# Nanobody design against a Paenibacillus BrnT family toxin

Target, the toxin or possibly one domain of it: MFDDEEDLFIWDDHNIDHIARHGVLPDEAEEAFWDEDRLPFHAHSGHRGIIGATDEGRRLVVIFVKKEGNRIRVITARNAEADEKKLYNKRRSSR

Starting nanobody, numbered sequentially along the chain: EVQLVESGGGLVQPGGSLRLSCAASGFTVGDTLGIGWVRRAPGKGEELVARIVVDIDLTYYADSVKGRFTISADISKNTAYLQMNSLRVEDTAVYYCARGTGPINRGGGYDIWGQGTLVTVSS

All structures and binding outcomes here were predicted, and none was measured.

## The CDR1 and CDR2 contacts

Replacing the binder's Asp55 with Leu made the nanobody far less likely to bind, by the model. In CDR2, Asp55 had formed a salt bridge with target Arg38, rested against Pro40 and hydrogen-bonded through its backbone to Arg48. The mutant could not be placed reliably, perhaps because leucine has no charge to pair with the arginine.

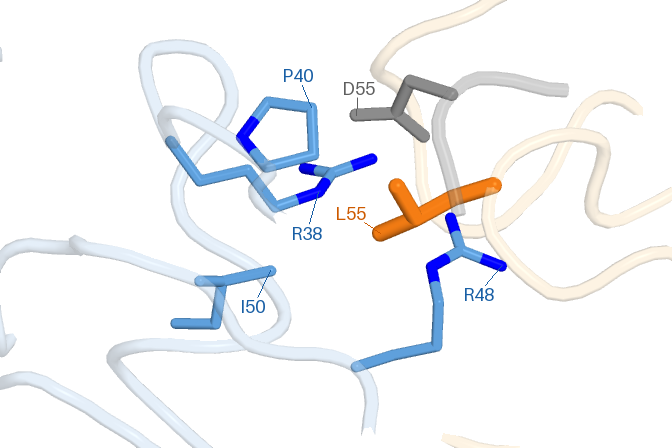
Asp55 to Leu, with the old side chain in gray, the new one in orange and target Arg38, Pro40, Arg48 and Ile50 in blue. The close-ups each come from a single predicted structure, whose polar contacts are dashed; the text counts only contacts that most of the models share.

With Leu33 to Asp in CDR1, predicted affinity fell sharply. The leucine had lain against target Trp34 and Glu36, and no convincing complex emerged without it. Aspartate probably covered the tryptophan poorly while bringing a like charge near the glutamate.

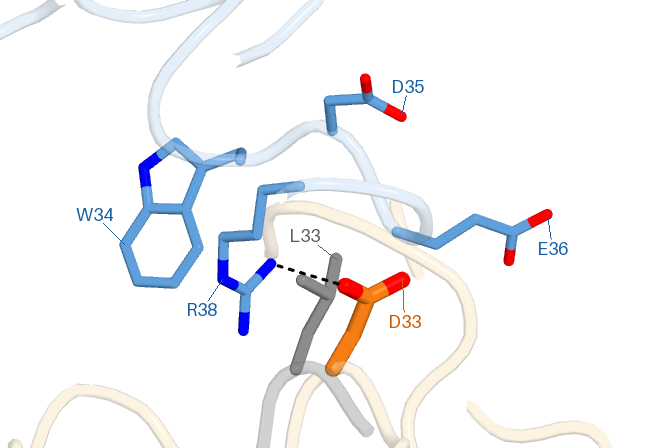
Leu33 to Asp beside target Trp34, Asp35, Glu36 and Arg38.

Ile56 to Thr in CDR2 was a large predicted loss. Isoleucine had contacted target Phe33 and Phe64, with a backbone hydrogen bond to Arg48, whereas the mutant's binding position was uncertain. A hydroxyl group was presumably a poor partner for those aromatic rings.

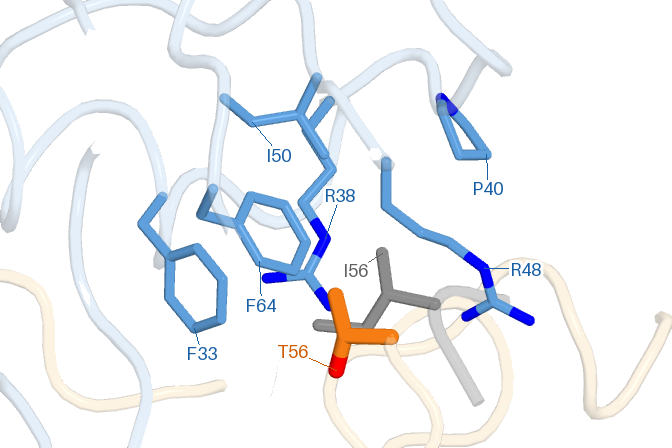
Ile56 to Thr among target Phe33, Arg38, Pro40, Arg48, Ile50 and Phe64.

The CDR1 mutant Thr32 to Glu was far inferior by the score. Threonine had only grazed target Arg38, yet the mutant had no dependable placement. So slight a contact did not explain the result.

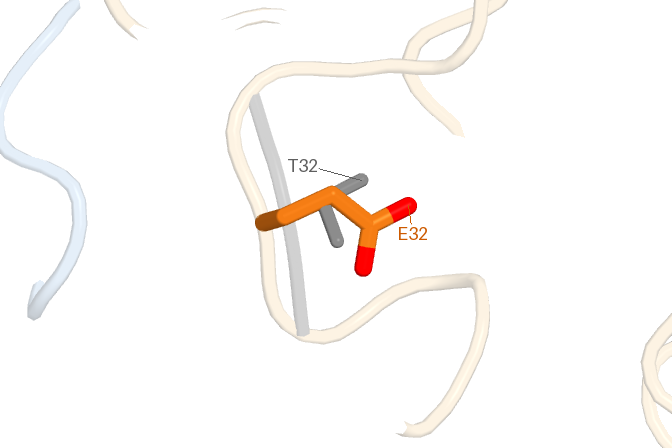
Thr32 to Glu, with no target residue near enough to be drawn.

Ile56 to Val was predicted to bind more tightly and replaced the starting design as the baseline. Valine kept the contacts with target Phe33 and Phe64 and added Arg38, although the backbone bond to Arg48 disappeared. Elsewhere, binder Leu48 and Asn105 lost their packing against target Phe2 and Leu8, respectively. Since valine and threonine are nearly the same shape, their opposite outcomes suggested that this site needed a nonpolar side chain more than it needed isoleucine's bulk.

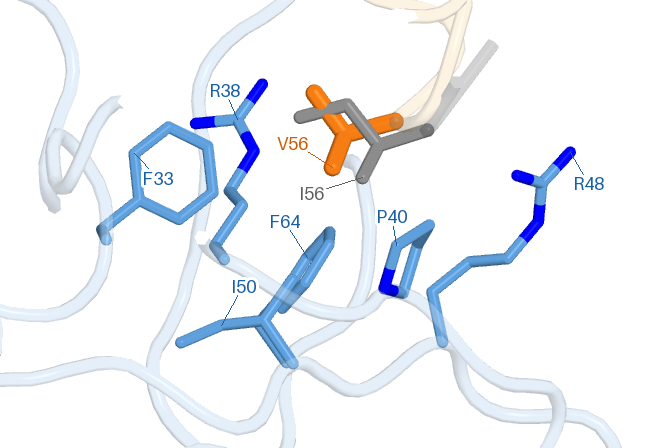
Ile56 to Val among target Phe33, Arg38, Pro40, Arg48, Ile50 and Phe64.

## CDR3 around target Trp34

Ile104 to Val and Arg106 to Tyr, made together in CDR3, caused a steep fall in predicted affinity. Ile104 had leaned on target Trp34, while Arg106 had only brushed target Asp3. The mutant gave no trustworthy complex. Reduced cover of the tryptophan was one possible cause, but neither replacement was tested alone.

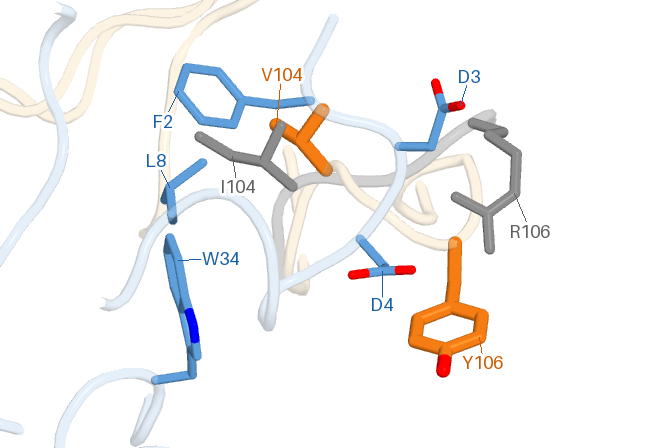
Ile104 to Val and Arg106 to Tyr, laid onto the earlier design's pose, with target Phe2, Asp3, Asp4, Leu8 and Trp34.

Arg106 to Ser left predicted affinity about the same and was not kept. A glancing contact with target Asp3 gave way to equally faint ones with Phe2 and Glu5, so the arginine's charge seemed to contribute little here.

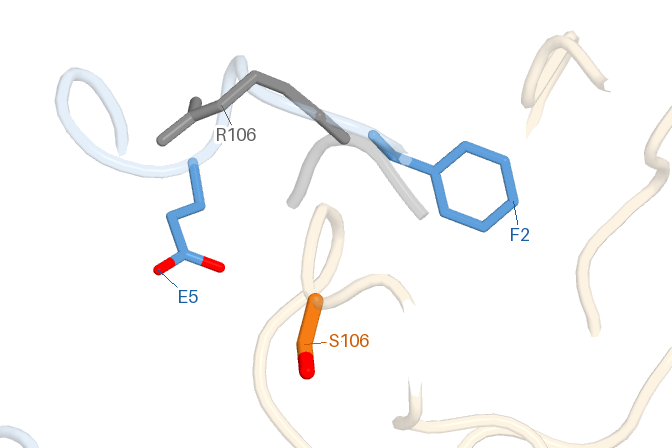
Arg106 to Ser near target Phe2 and Glu5, with the old binder laid onto the new pose.

Pro103 to Tyr was predicted to bind more weakly. Tyrosine retained proline's contact with target Trp34 and reached Glu5, while binder Val38, Leu48 and Tyr110 gained contact with target Phe2. However, binder Ile104 came away from Trp34. That loss, or the removal of proline's constraint on the loop, may have outweighed the additions.

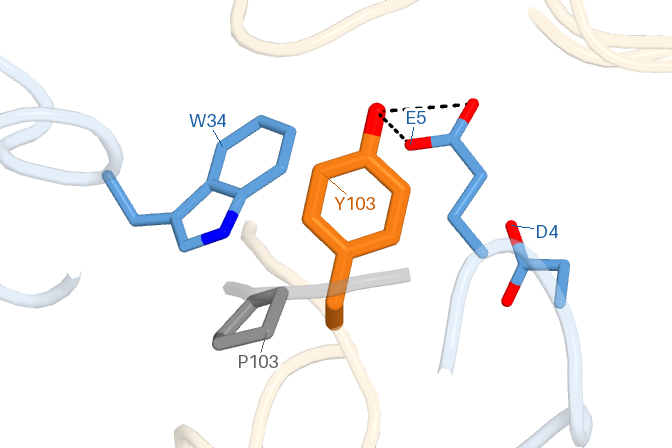
Pro103 to Tyr beside target Asp4, Glu5 and Trp34.

## The CDR2 aspartates and CDR3 position 101

Combining Asp57 to Ser with Thr101 to Leu made the nanobody much less likely to bind, by the model. Asp57 had formed salt bridges with target Arg48 and Lys66, plus a backbone hydrogen bond to Lys66, whereas Thr101 had scarcely met target Glu36. No reliable binding position remained. Loss of the charge pairs was a plausible cause, though it could not be separated from the effect of the leucine.

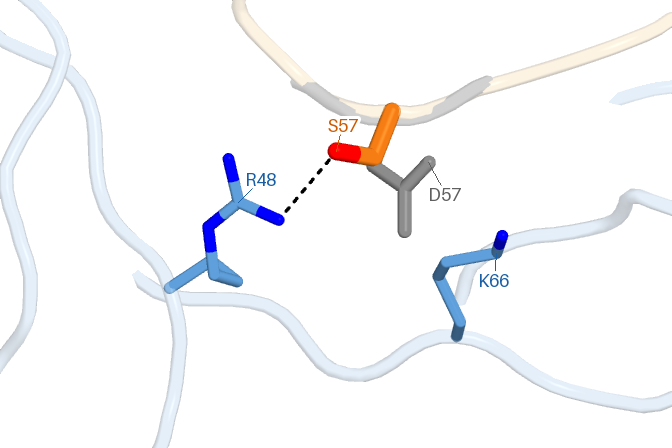
Asp57 to Ser beside target Arg48 and Lys66.

Asp55 to Ser with Thr101 to Ser also brought a large predicted loss, and the complex became uncertain. Serine at 55 was small and polar but could not replace the salt bridge to target Arg38, while position 101 had only its marginal contact with Glu36 to lose. The result fitted a need for charge at 55 without isolating it.

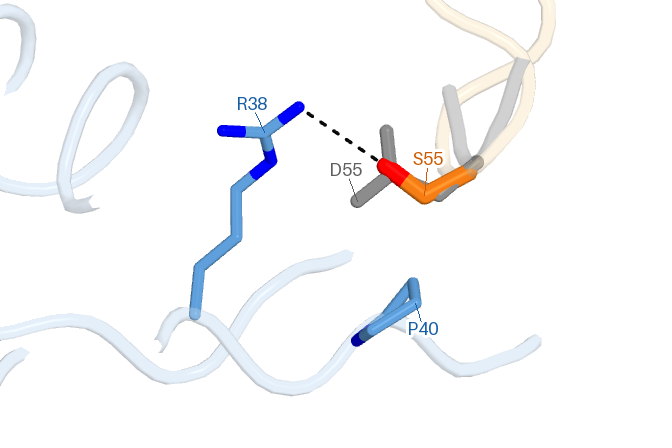
Asp55 to Ser beside target Arg38 and Pro40.

Asp55 to Trp alone was far inferior by the score. The mutant had no well-defined placement, where aspartate had engaged target Arg38, Pro40 and Arg48. Aliphatic, small polar and aromatic residues had now all appeared here in poorly ranked mutants, which pointed to the missing carboxylate as the common cause.

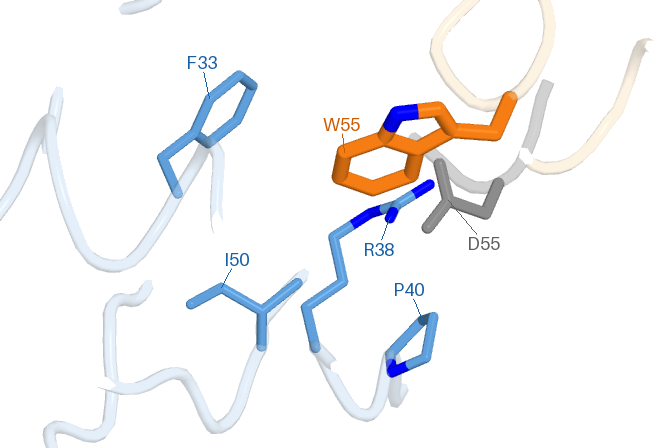
Asp55 to Trp among target Phe33, Arg38, Pro40 and Ile50.

## Around target Glu36, Arg38 and the N-terminus

Predicted affinity rose with Thr101 to Val and Arg106 to Thr, and both entered the baseline. Val101 settled against target Glu36, which threonine had hardly reached, and position 106 traded a faint contact with Asp3 for one with Phe2. Binder Tyr60 gained packing on target Asn70, Tyr61 a backbone hydrogen bond to it, and Tyr110 a contact with Phe2. Meanwhile, binder Val56 and Leu58 left target Phe33, and Leu58 also left Leu8. The gain may have come from this wider adjustment, and neither replacement could be credited alone.

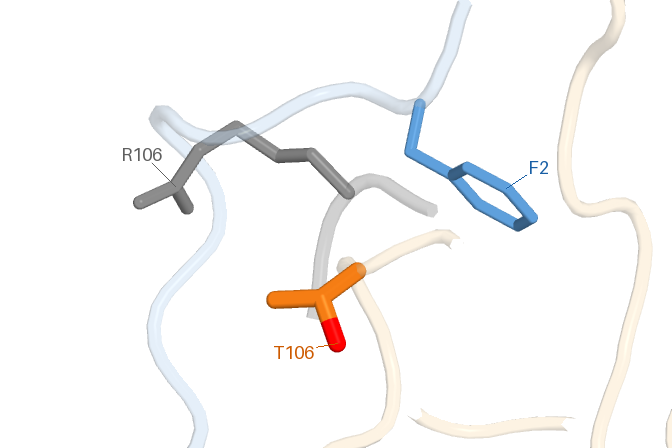
Arg106 to Thr near target Phe2, with the old binder laid onto the new pose.

Val53 to Ser in CDR2 was superior by the score and was carried forward. Both side chains merely skimmed target Arg38, so the contacts offered no explanation.

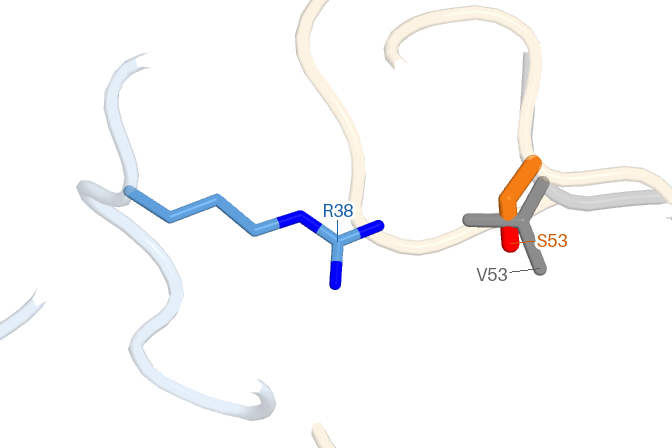
Val53 to Ser beside target Arg38.

The mutant carrying Asn105 to Phe and Tyr110 to Trp was predicted to bind far more weakly. Asn105 had lightly touched target Phe2, Asp3, Asp4 and Glu6, whereas phenylalanine lay against Glu5. Trp110 lost tyrosine's contact with Phe2 and found no steady partner. The nanobody shifted, separating its Tyr60 and Tyr61 from target Asn70 and its Ile104 from Trp34. One or both larger rings may have been too bulky for the previous arrangement.

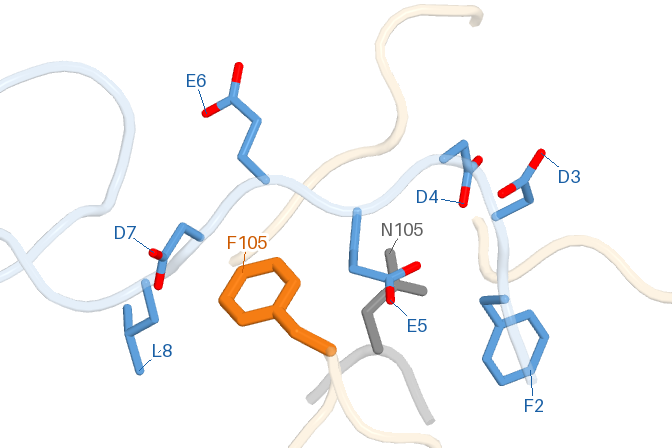
Asn105 to Phe along the target stretch from Phe2 to Leu8.

Leu33 to Tyr together with Thr106 to Val produced a large predicted loss. Leucine had contacted target Trp34, Asp35, Glu36 and Arg38. Tyrosine kept only Trp34 and Glu36, adding a hydrogen bond to the Trp34 backbone, and Val106 lost threonine's slight touch on Phe2. As the nanobody moved, its Thr32 gained hydrogen bonds with target Glu36 and Arg38. However, the backbone bonds from binder Asp31 to target Arg95 and from Tyr61 to Asn70 broke, and binder Val38 left Phe2. The new local bonds apparently did not repay the disruption elsewhere.

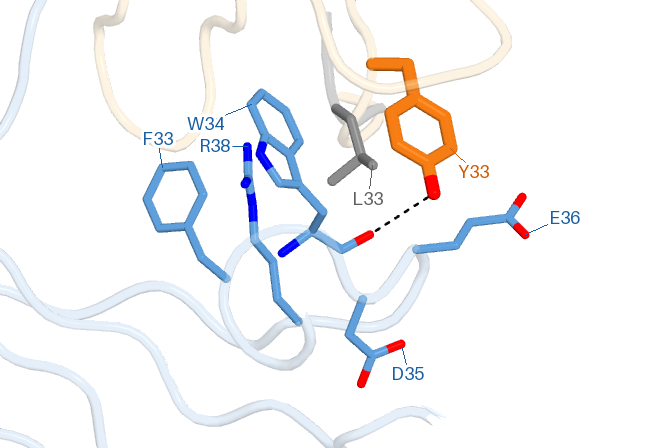
Leu33 to Tyr among target Phe33, Trp34, Asp35, Glu36 and Arg38.

Asn105 to Lys made the nanobody more likely to bind, by the model, and joined the baseline. Where asparagine had only skirted the target's acidic N-terminus, lysine formed a salt bridge with Asp7, packed against Asp4, and hydrogen-bonded through its backbone to Glu6 and the Asp4 backbone. Binder Pro103 and Ile104 also engaged target Glu6, and Gly107 made a backbone-to-backbone bond with Phe2. The complementary charge probably helped draw this stretch alongside CDR3.

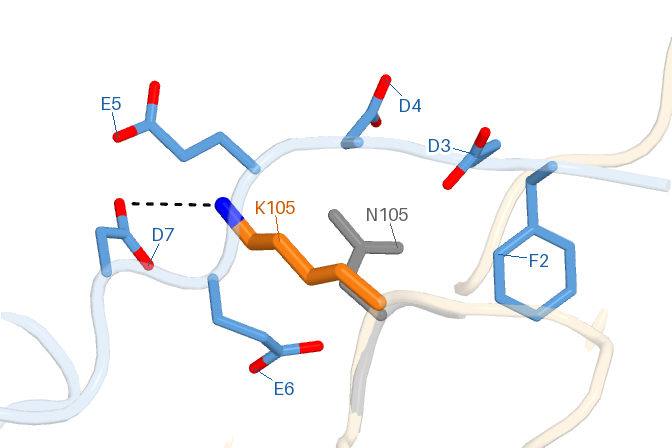
Asn105 to Lys along the target stretch from Phe2 to Asp7.

## The whole interface

The best design carried Val53 to Ser, Ile56 to Val, Thr101 to Val, Asn105 to Lys and Arg106 to Thr. It was far superior to the start by the score, and its interface was predicted with confidence.

Final sequence: EVQLVESGGGLVQPGGSLRLSCAASGFTVGDTLGIGWVRRAPGKGEELVARISVDVDLTYYADSVKGRFTISADISKNTAYLQMNSLRVEDTAVYYCARGVGPIKTGGGYDIWGQGTLVTVSS

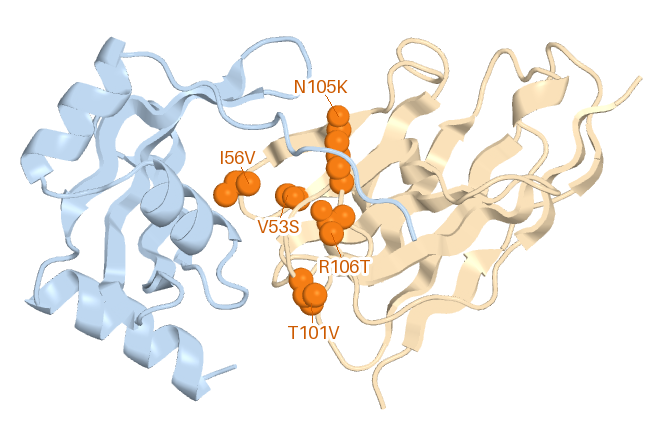
The final complex, with the target in pale blue, the binder in pale orange and the side chains that differ from the start as orange spheres.

In CDR2, the predictions favored acidic residues around a compact nonpolar one: Asp55 paired with target Arg38, and Val56 lay against Phe64. Asp57, near target Lys66, had weaker support because it was changed only in a double mutant. Serine was preferred to valine at 53 for no evident reason. In CDR1, leucine at 33 suited the surface around target Trp34.

In CDR3, the predictions favored Pro103 and Ile104 against target Trp34, a positive Lys105 facing the acidic N-terminus, and Tyr110 on Phe2, although 104 and 110 were never varied alone. Val101 and Thr106 were favored as a pair. Untested contacts included the salt bridge from binder Asp31 to target Arg91, Tyr60 and Tyr61 at target Asn70, and framework packing on target Met1 and Phe2.

The predictions argued against removing the charge at 55, putting a polar group at 56, adding an acid at 32 or 33, or introducing larger aromatic rings into the contact loops. Extra contacts were no guarantee of a predicted gain when existing ones were displaced.